Replacements in a minibinder against bacterial ATP synthase subunit delta

This site on bacterial ATP synthase subunit delta poses a mixed chemical problem. Leucine, isoleucine and phenylalanine side chains offer a hydrophobic surface, but charged residues and a loop bearing serine and threonine lie alongside them. A binder must cover the nonpolar patch without leaving polar groups stranded.

Target sequence: MSTSAIAKRYARALVGIGAERKLVDQFGKELAQVRQAFASEAFLRLILESPTFPLAKKSAILADLVETLKLSEGMRAFLGLLLEKDRLSFLEQITETYRELADDMAGVQRARVISAAELDADQQKAIRECLEKQTGKTIELTVDVDPELIGGIQVEIGGRLFDACLKTQLKRIEDTLKKG

Starting binder, 63 residues: MSNKEALKLIRKELKKELKDKDSDKFIEEVIDFLQAKMESGEMSGDEARETAEKAVEMYKKYQ

Folding the sequences together gives this model.
Amino acid sequence: MSTSAIAKRYARALVGIGAERKLVDQFGKELAQVRQAFASEAFLRLILESPTFPLAKKSAILADLVETLKLSEGMRAFLGLLLEKDRLSFLEQITETYRELADDMAGVQRARVISAAELDADQQKAIRECLEKQTGKTIELTVDVDPELIGGIQVEIGGRLFDACLKTQLKRIEDTLKKG
Amino acid sequence: MSNKEALKLIRKELKKELKDKDSDKFIEEVIDFLQAKMESGEMSGDEARETAEKAVEMYKKYQ
Repeated sequence: MSTSAIAKRYARALVGIGAERKLVDQFGKELAQVRQAFASEAFLRLILESPTFPLAKKSAILADLVETLKLSEGMRAFLGLLLEKDRLSFLEQITETYRELADDMAGVQRARVISAAELDADQQKAIRECLEKQTGKTIELTVDVDPELIGGIQVEIGGRLFDACLKTQLKRIEDTLKKG
Repeated sequence: MSNKEALKLIRKELKKELKDKDSDKFIEEVIDFLQAKMESGEMSGDEARETAEKAVEMYKKYQ
């Protein structure tokens, strides 16, 4: 069984539990917290993923992590299961797959705007509304500022979505960025 | 100092700190992990030493 298939199975199970208990968003945030803890401390991955580090010691470390991050009972149980099955090494992939599944359930499409200058709330709202009209989905918009961007503004989403409405909004934003 | 020389020093220190028979496999896992990270450029020799020290602390704490 491929690594992607294993991660997908665990992510689906957690999304299902979250949906039933109305904890989908909370579990997503908690997974992000655990991911960040592993990113901050390389030894945590070394220890928790070690095939020779004793399980009892791994369990104690995991319990300390759960308490420090104040994770929910559901997340504690999930992480404990991953530890028992020697599947903590899949946590990064589980977290990414979980987000994708949760977005799919909620009808959410993530979009990224790269702009030469910051966009105000009205500009962001206009882009979001155009994308929602085109996709039929709720848009989670993020804006990154890159002052070196040629062209002033660029929109990235899974598939390319361009129509007259989006072109018009991008034109208005470009004109605004040229006004000092 | 080369990555190979740095890893030899770290291994020597790990064996000094973890003198039991059961730790030998753990020590080699630590070395393999640090070697991969140093070869990829993700970890400096100083970061490798710090990571090894933290791994020893954790191993001893939960014996």

All structures and binding effects here are calculated, and only experiments could confirm them. Each variant is built on and compared with the reference, the best design up to that point. Replacements always refer to the binder.

1. E29H replaces a helix 2 glutamate that hydrogen-bonds to target S50 and T52 and rests against P51. Predicted affinity is essentially unchanged, and the reference stays. H29 bonds instead to the backbone of target L46 and touches L46, S50 and P51, so one set of contacts apparently substitutes for another.

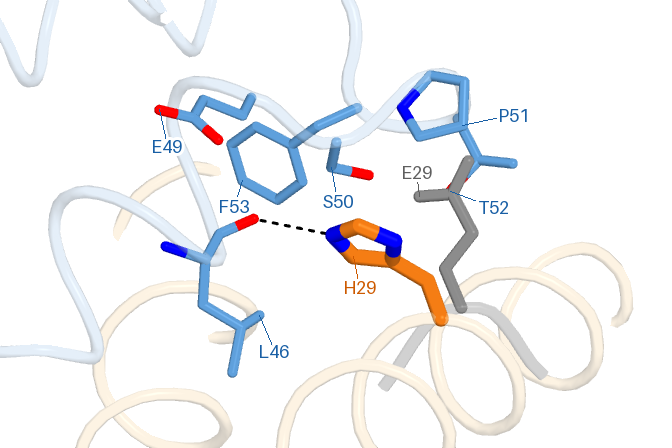
E29H near target L46 and the S50–F53 loop, with the old side chain gray, the new one orange and target residues blue. Here and below, any dashes link polar atoms that lie close in one sampled model; some don't hold up in repeat predictions, and the text doesn't count them.

2. E29K, Y59F and Y62F reverse the charge facing that loop and remove two hydroxyls from helix 3. Y59 lies on target F53, while Y62 contacts target K57, A60 and I61 and hydrogen-bonds to D64. The modelled interface deteriorates, and the set is dropped. The new side chains cannot be placed reliably; lost hydrogen bonds are plausible, but no single replacement can be blamed.

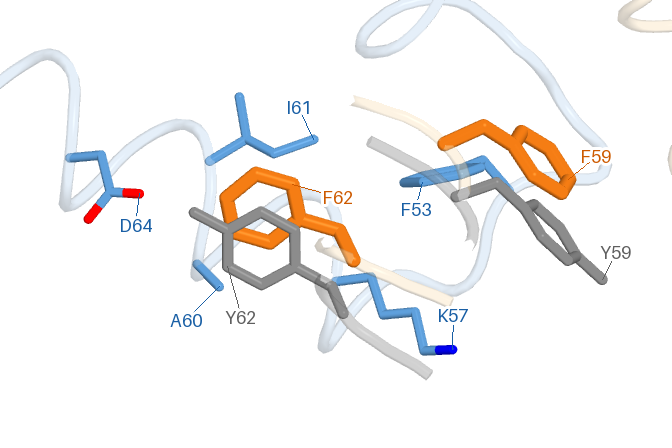
Y59F and Y62F with target F53, K57, A60, I61 and D64.

3. K25G removes a helix 2 side chain that leans on target T52. Predicted binding holds level, so the reference stands. The variant's pose is uncertain, but the lysine seems to contribute little.

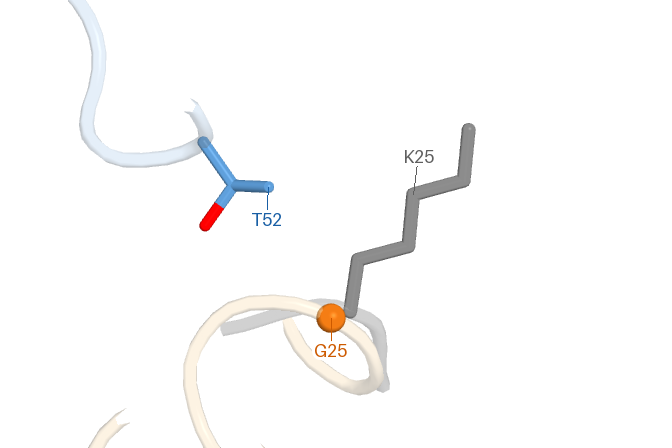
K25G beside target T52.

4. F26Y, E29D and Y62M alter the binder's ring on target I47 and F53, its hydrogen-bond partner for the loop, and its tyrosine by target D64. Predicted affinity falls, and none is kept. Without a dependable pose, the three effects cannot be separated.

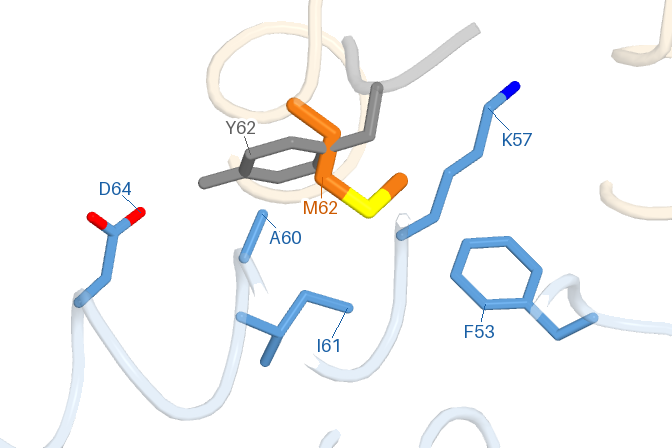
Y62M among target F53, K57, A60, I61 and D64.

5. Y59I exchanges the ring against target F53 for a branched aliphatic group. The modelled interface is about as good as before, and Y59 stays. I59 still meets F53, and binder F26 gains a contact with target S50. Nonpolar contact may matter more here than aromaticity.

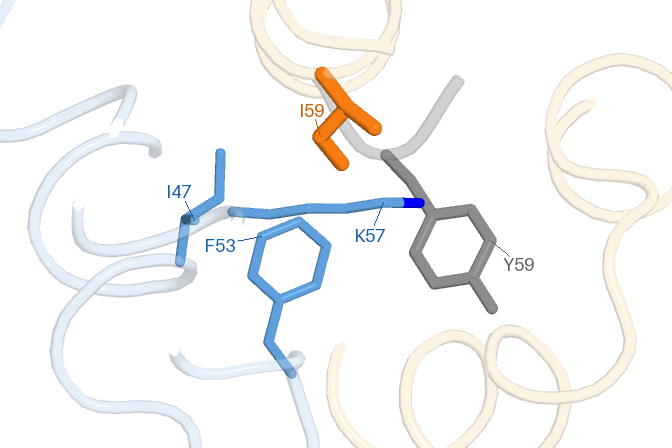
Y59I near target I47, F53 and K57.

6. E29D shortens the acid bonded to target S50 and T52, and F33W enlarges the helix 2 ring on target L46. The pair is predicted to boost binding and becomes the reference. D29 preserves the hydrogen bonds and sits against S50. W33 covers target R45 as well as L46 and hydrogen-bonds to E49, while binder L34 now reaches L46. An indole offers both a broad face and an NH donor, which probably suits this boundary between nonpolar and charged surface, though the credit cannot be divided between the two replacements.

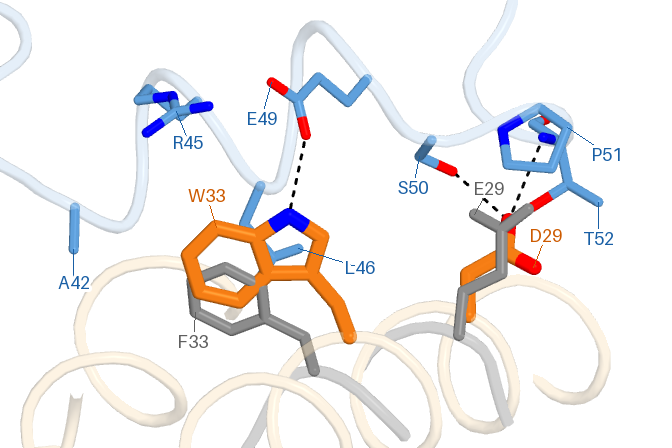
E29D and F33W with target R45, L46, E49 and the S50–T52 loop segment.

7. K16A, K25A and L34V shrink three side chains. K16, in helix 1, has no lasting target contact; K25 touches target T52, and L34 touches target L46. Predicted affinity rises, and all three carry forward. A16 remains off the interface, A25 still meets T52, V34 only grazes L46, and W33 extends to target A42. Less bulk may let the indole settle, or alanine may favor the helices.

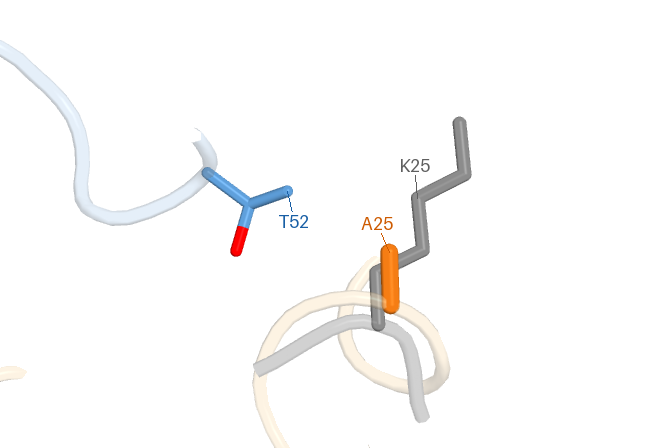
K25A next to target T52.

8. W33F removes the indole that spans target A42, R45 and L46 and bonds to E49, while T51F enlarges a helix 3 residue against target A42 and F43. The modelled interface deteriorates sharply, and the reference is retained. No trustworthy pose emerges. Phenylalanine cannot donate the hydrogen bond, and a ring at 51 may crowd the target; either could contribute.

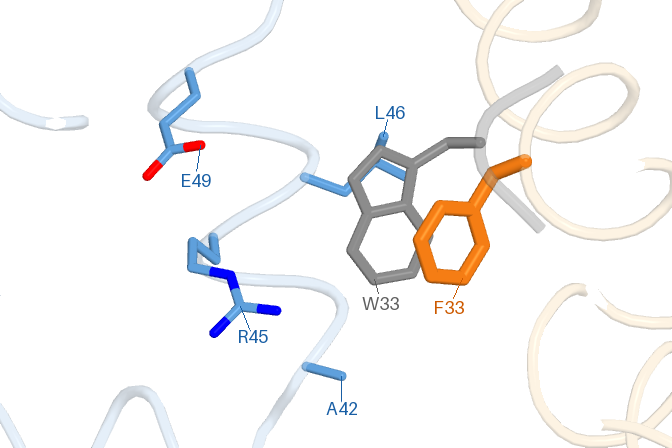
W33F with target A42, R45, L46 and E49.

9. D29S replaces the carboxylate bonded to target S50 and T52, and A55G removes a helix 3 methyl that touches target L46. Together they are predicted to diminish binding and are discarded. S29 keeps a bond to T52 and contact with P51, but loses S50 and the T52 backbone. G55 merely brushes target F43 and I47. Fewer hydrogen bonds, thinner packing and glycine's poor helix propensity are all possible causes.

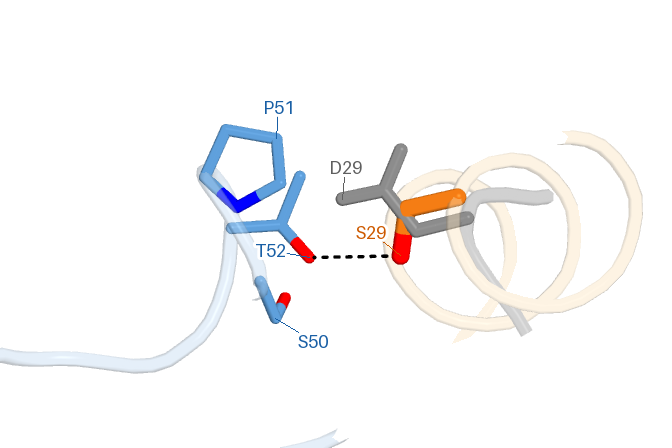
D29S beside target S50, P51 and T52.

10. F26V shrinks the residue on target S50 and F53. Y59W enlarges one that touches target F53 and P54 and makes a backbone hydrogen bond with K57. Predicted affinity hardly moves, and neither is adopted. V26 meets target T52 and F53, and W59 adds packing on K57, but binder A25, D29 and M58 each lose a contact. Gains and losses may cancel.

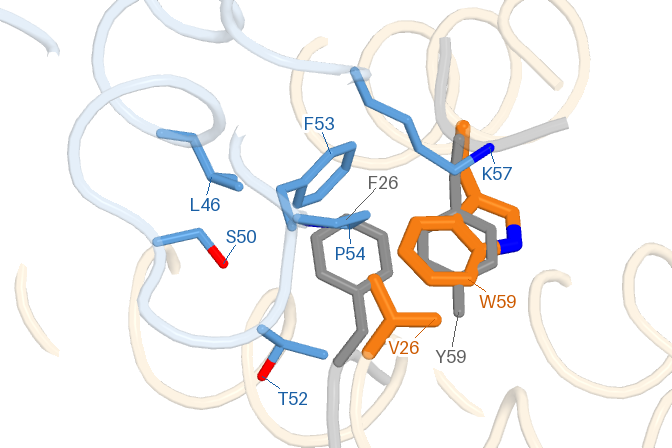
F26V and Y59W with target S50, T52, F53, P54 and K57.

11. K61R changes a helix 3 residue with no stable target contact, and Y62F removes the hydroxyl from the ring that lies along target K57, A60 and I61 and bonds to D64. The modelled interface is comparable, leaving the reference in place. R61 finds no steady partner. F62 loses D64 and A60 but reaches F53, suggesting that the hydroxyl is dispensable while the ring stays packed.

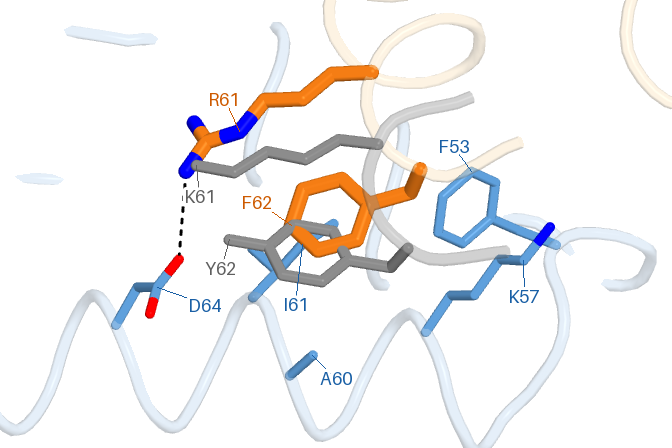
K61R and Y62F near target F53, K57, I61 and D64.

12. E53K reverses a helix 3 charge that has no persistent target partner. Predicted binding is much the same, and E53 stays. The lysine also makes no steady contact, which probably explains the indifference, although binder Y62 loses its packing on target K57.

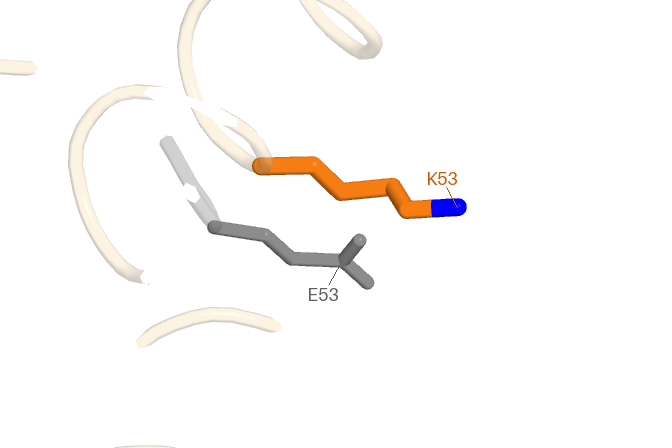
E53K, with no target residue close enough to be drawn.

13. W33D, K54Y and Y59W replace the indole over target A42, R45 and L46, a helix 3 lysine that lies on target F43 and forms a salt bridge with E41, and the tyrosine on target F53. Predicted affinity falls steeply, and the set is rejected. D33 touches only L46, and binder D29 loses target S50 and P51. Y54 gives up the salt bridge while contacting target F43, L44 and I47. Extra W59 packing and a new salt bridge from binder K61 to target D64 do not compensate. Since W59 was tolerated in variant 10, positions 33 and 54 are the likelier causes.

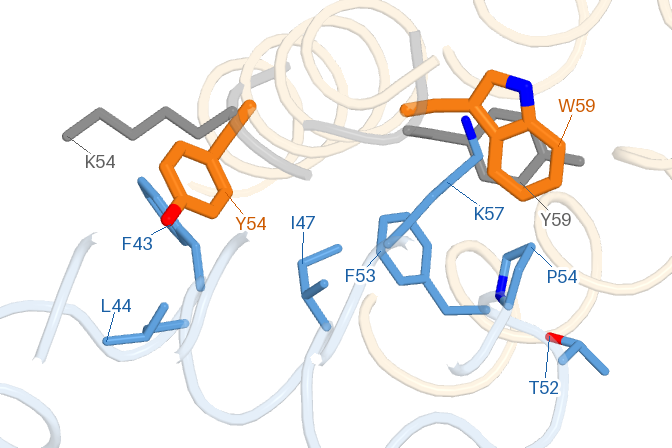
K54Y and Y59W with target F43, L44, I47, F53, P54 and K57.

14. K54I alone replaces the lysine that contacts target E41 and F43. It is predicted to diminish binding greatly, so K54 remains. The pose is too uncertain to give a cause. Isoleucine removes the salt bridge, but it also puts a β-branched hydrophobe in place of a flexible chain with a polar tip, and that may fit this spot poorly.

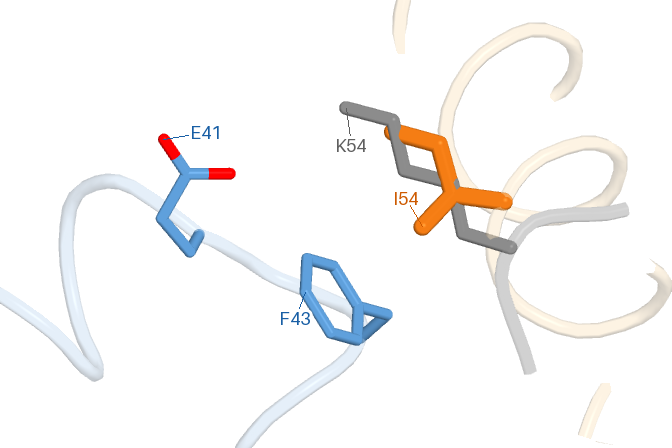
K54I beside target E41 and F43.

15. D29N turns the carboxylate bonded to target S50 and T52 into an amide. The modelled interface deteriorates, and D29 is kept. N29 bonds only to S50, touching T52 without hydrogen-bonding to it. At this side-chain length, two acceptor oxygens seem to match the loop's donors better than an amide does.

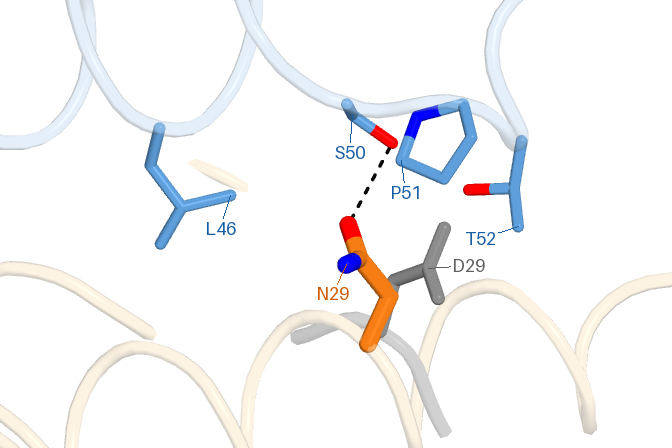
D29N with target L46, S50, P51 and T52.

16. V30A trims a helix 2 residue resting on target L46. Predicted affinity rises, making this the reference. A30 still touches L46, and binder M58 gains target L44, while W33 releases target A42 and Y62 releases target K57. The smaller, helix-favoring residue may allow a better seat on the hydrophobic patch.

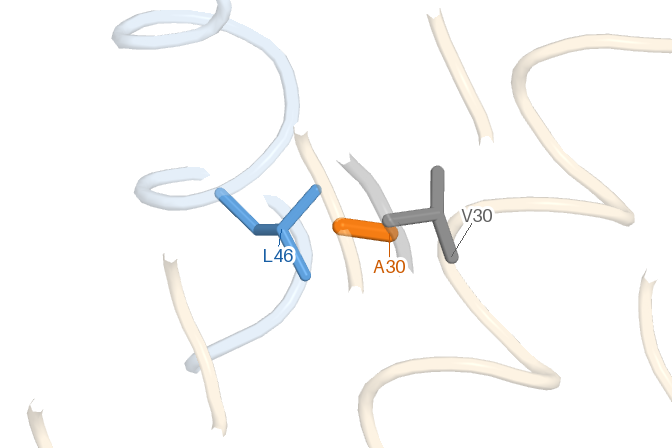
V30A against target L46.

17. V56A shortens a helix 3 residue with no sustained target contact. The modelled interface improves, and the replacement carries forward. A56 has no steady partner either, so contacts do not explain the gain; alanine's higher helix propensity is one possibility.

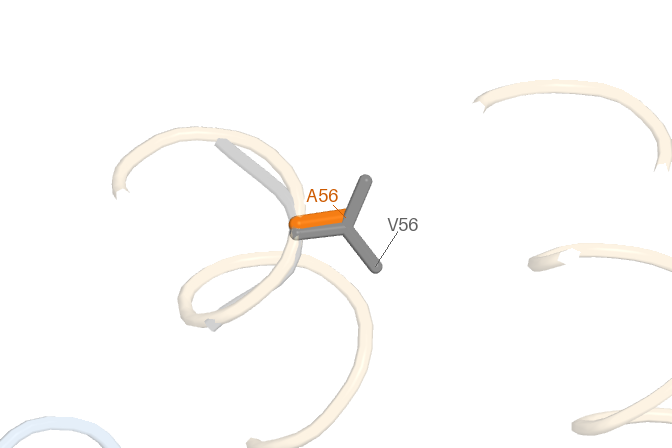
V56A, with no target residue near enough to be shown.

18. K54E reverses the charge of a lysine that, in the current reference, lies on target F43 but no longer pairs with E41. Predicted binding is roughly unchanged, and K54 stays. E54 preserves the F43 contact despite sitting near the like-charged E41. Set beside variant 14, this suggests that a flexible, polar-tipped chain matters more than its charge, although the two variants have different backgrounds.

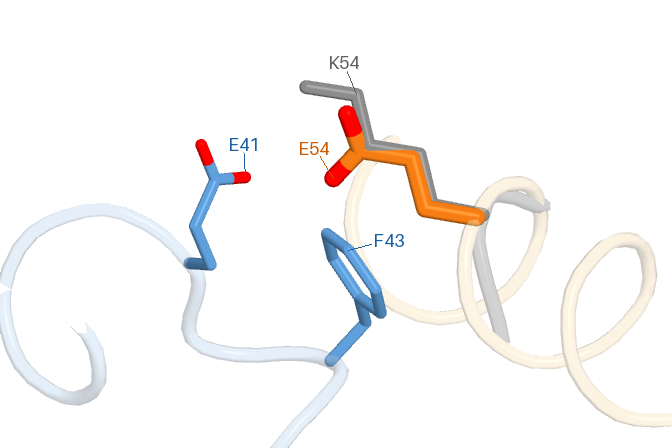
K54E next to target E41 and F43.

The best design is variant 17, which carries K16A, K25A, E29D, V30A, F33W, L34V and V56A. Its predicted binding is far better than that of the starting design, and its interface is modelled with confidence.

Final binder: MSNKEALKLIRKELKAELKDKDSDAFIEDAIDWVQAKMESGEMSGDEARETAEKAAEMYKKYQ

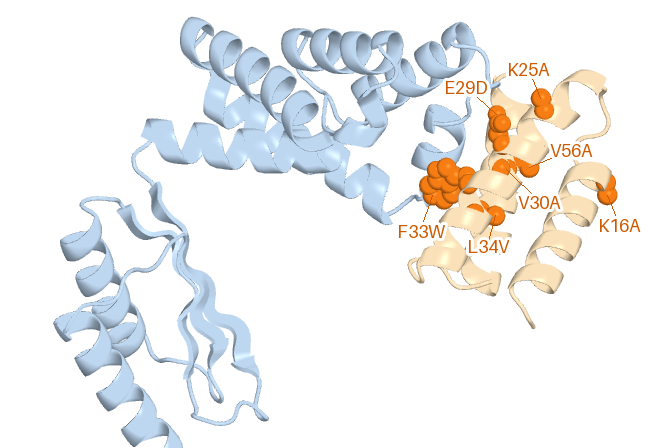
The whole final complex, with the target pale blue, the binder pale orange and side chains that differ from the start as orange spheres.

For this target, the predictions favor nonpolar coverage of F43, L44, L46, I47, F53 and I61, supplied by binder F26, A30, W33, T51, A55, M58, Y59 and Y62. Position 30 does better with alanine than valine, position 59 accepts several large hydrophobes, and position 62 can do with a ring lacking the hydroxyl. At the polar margin, the favored pair is aspartate at 29, bonding to target S50 and T52, and tryptophan at 33, covering target R45 and L46 while bonding to E49. Position 54 appears to suit a flexible, charged chain across target F43, and alanine is favored at 56, away from the contacts.

The predictions argue against asparagine at 29 and isoleucine at 54. More tentatively, because these came only in combinations, they disfavor giving up W33, serine or lysine at 29, a large ring at 51 and glycine at 55.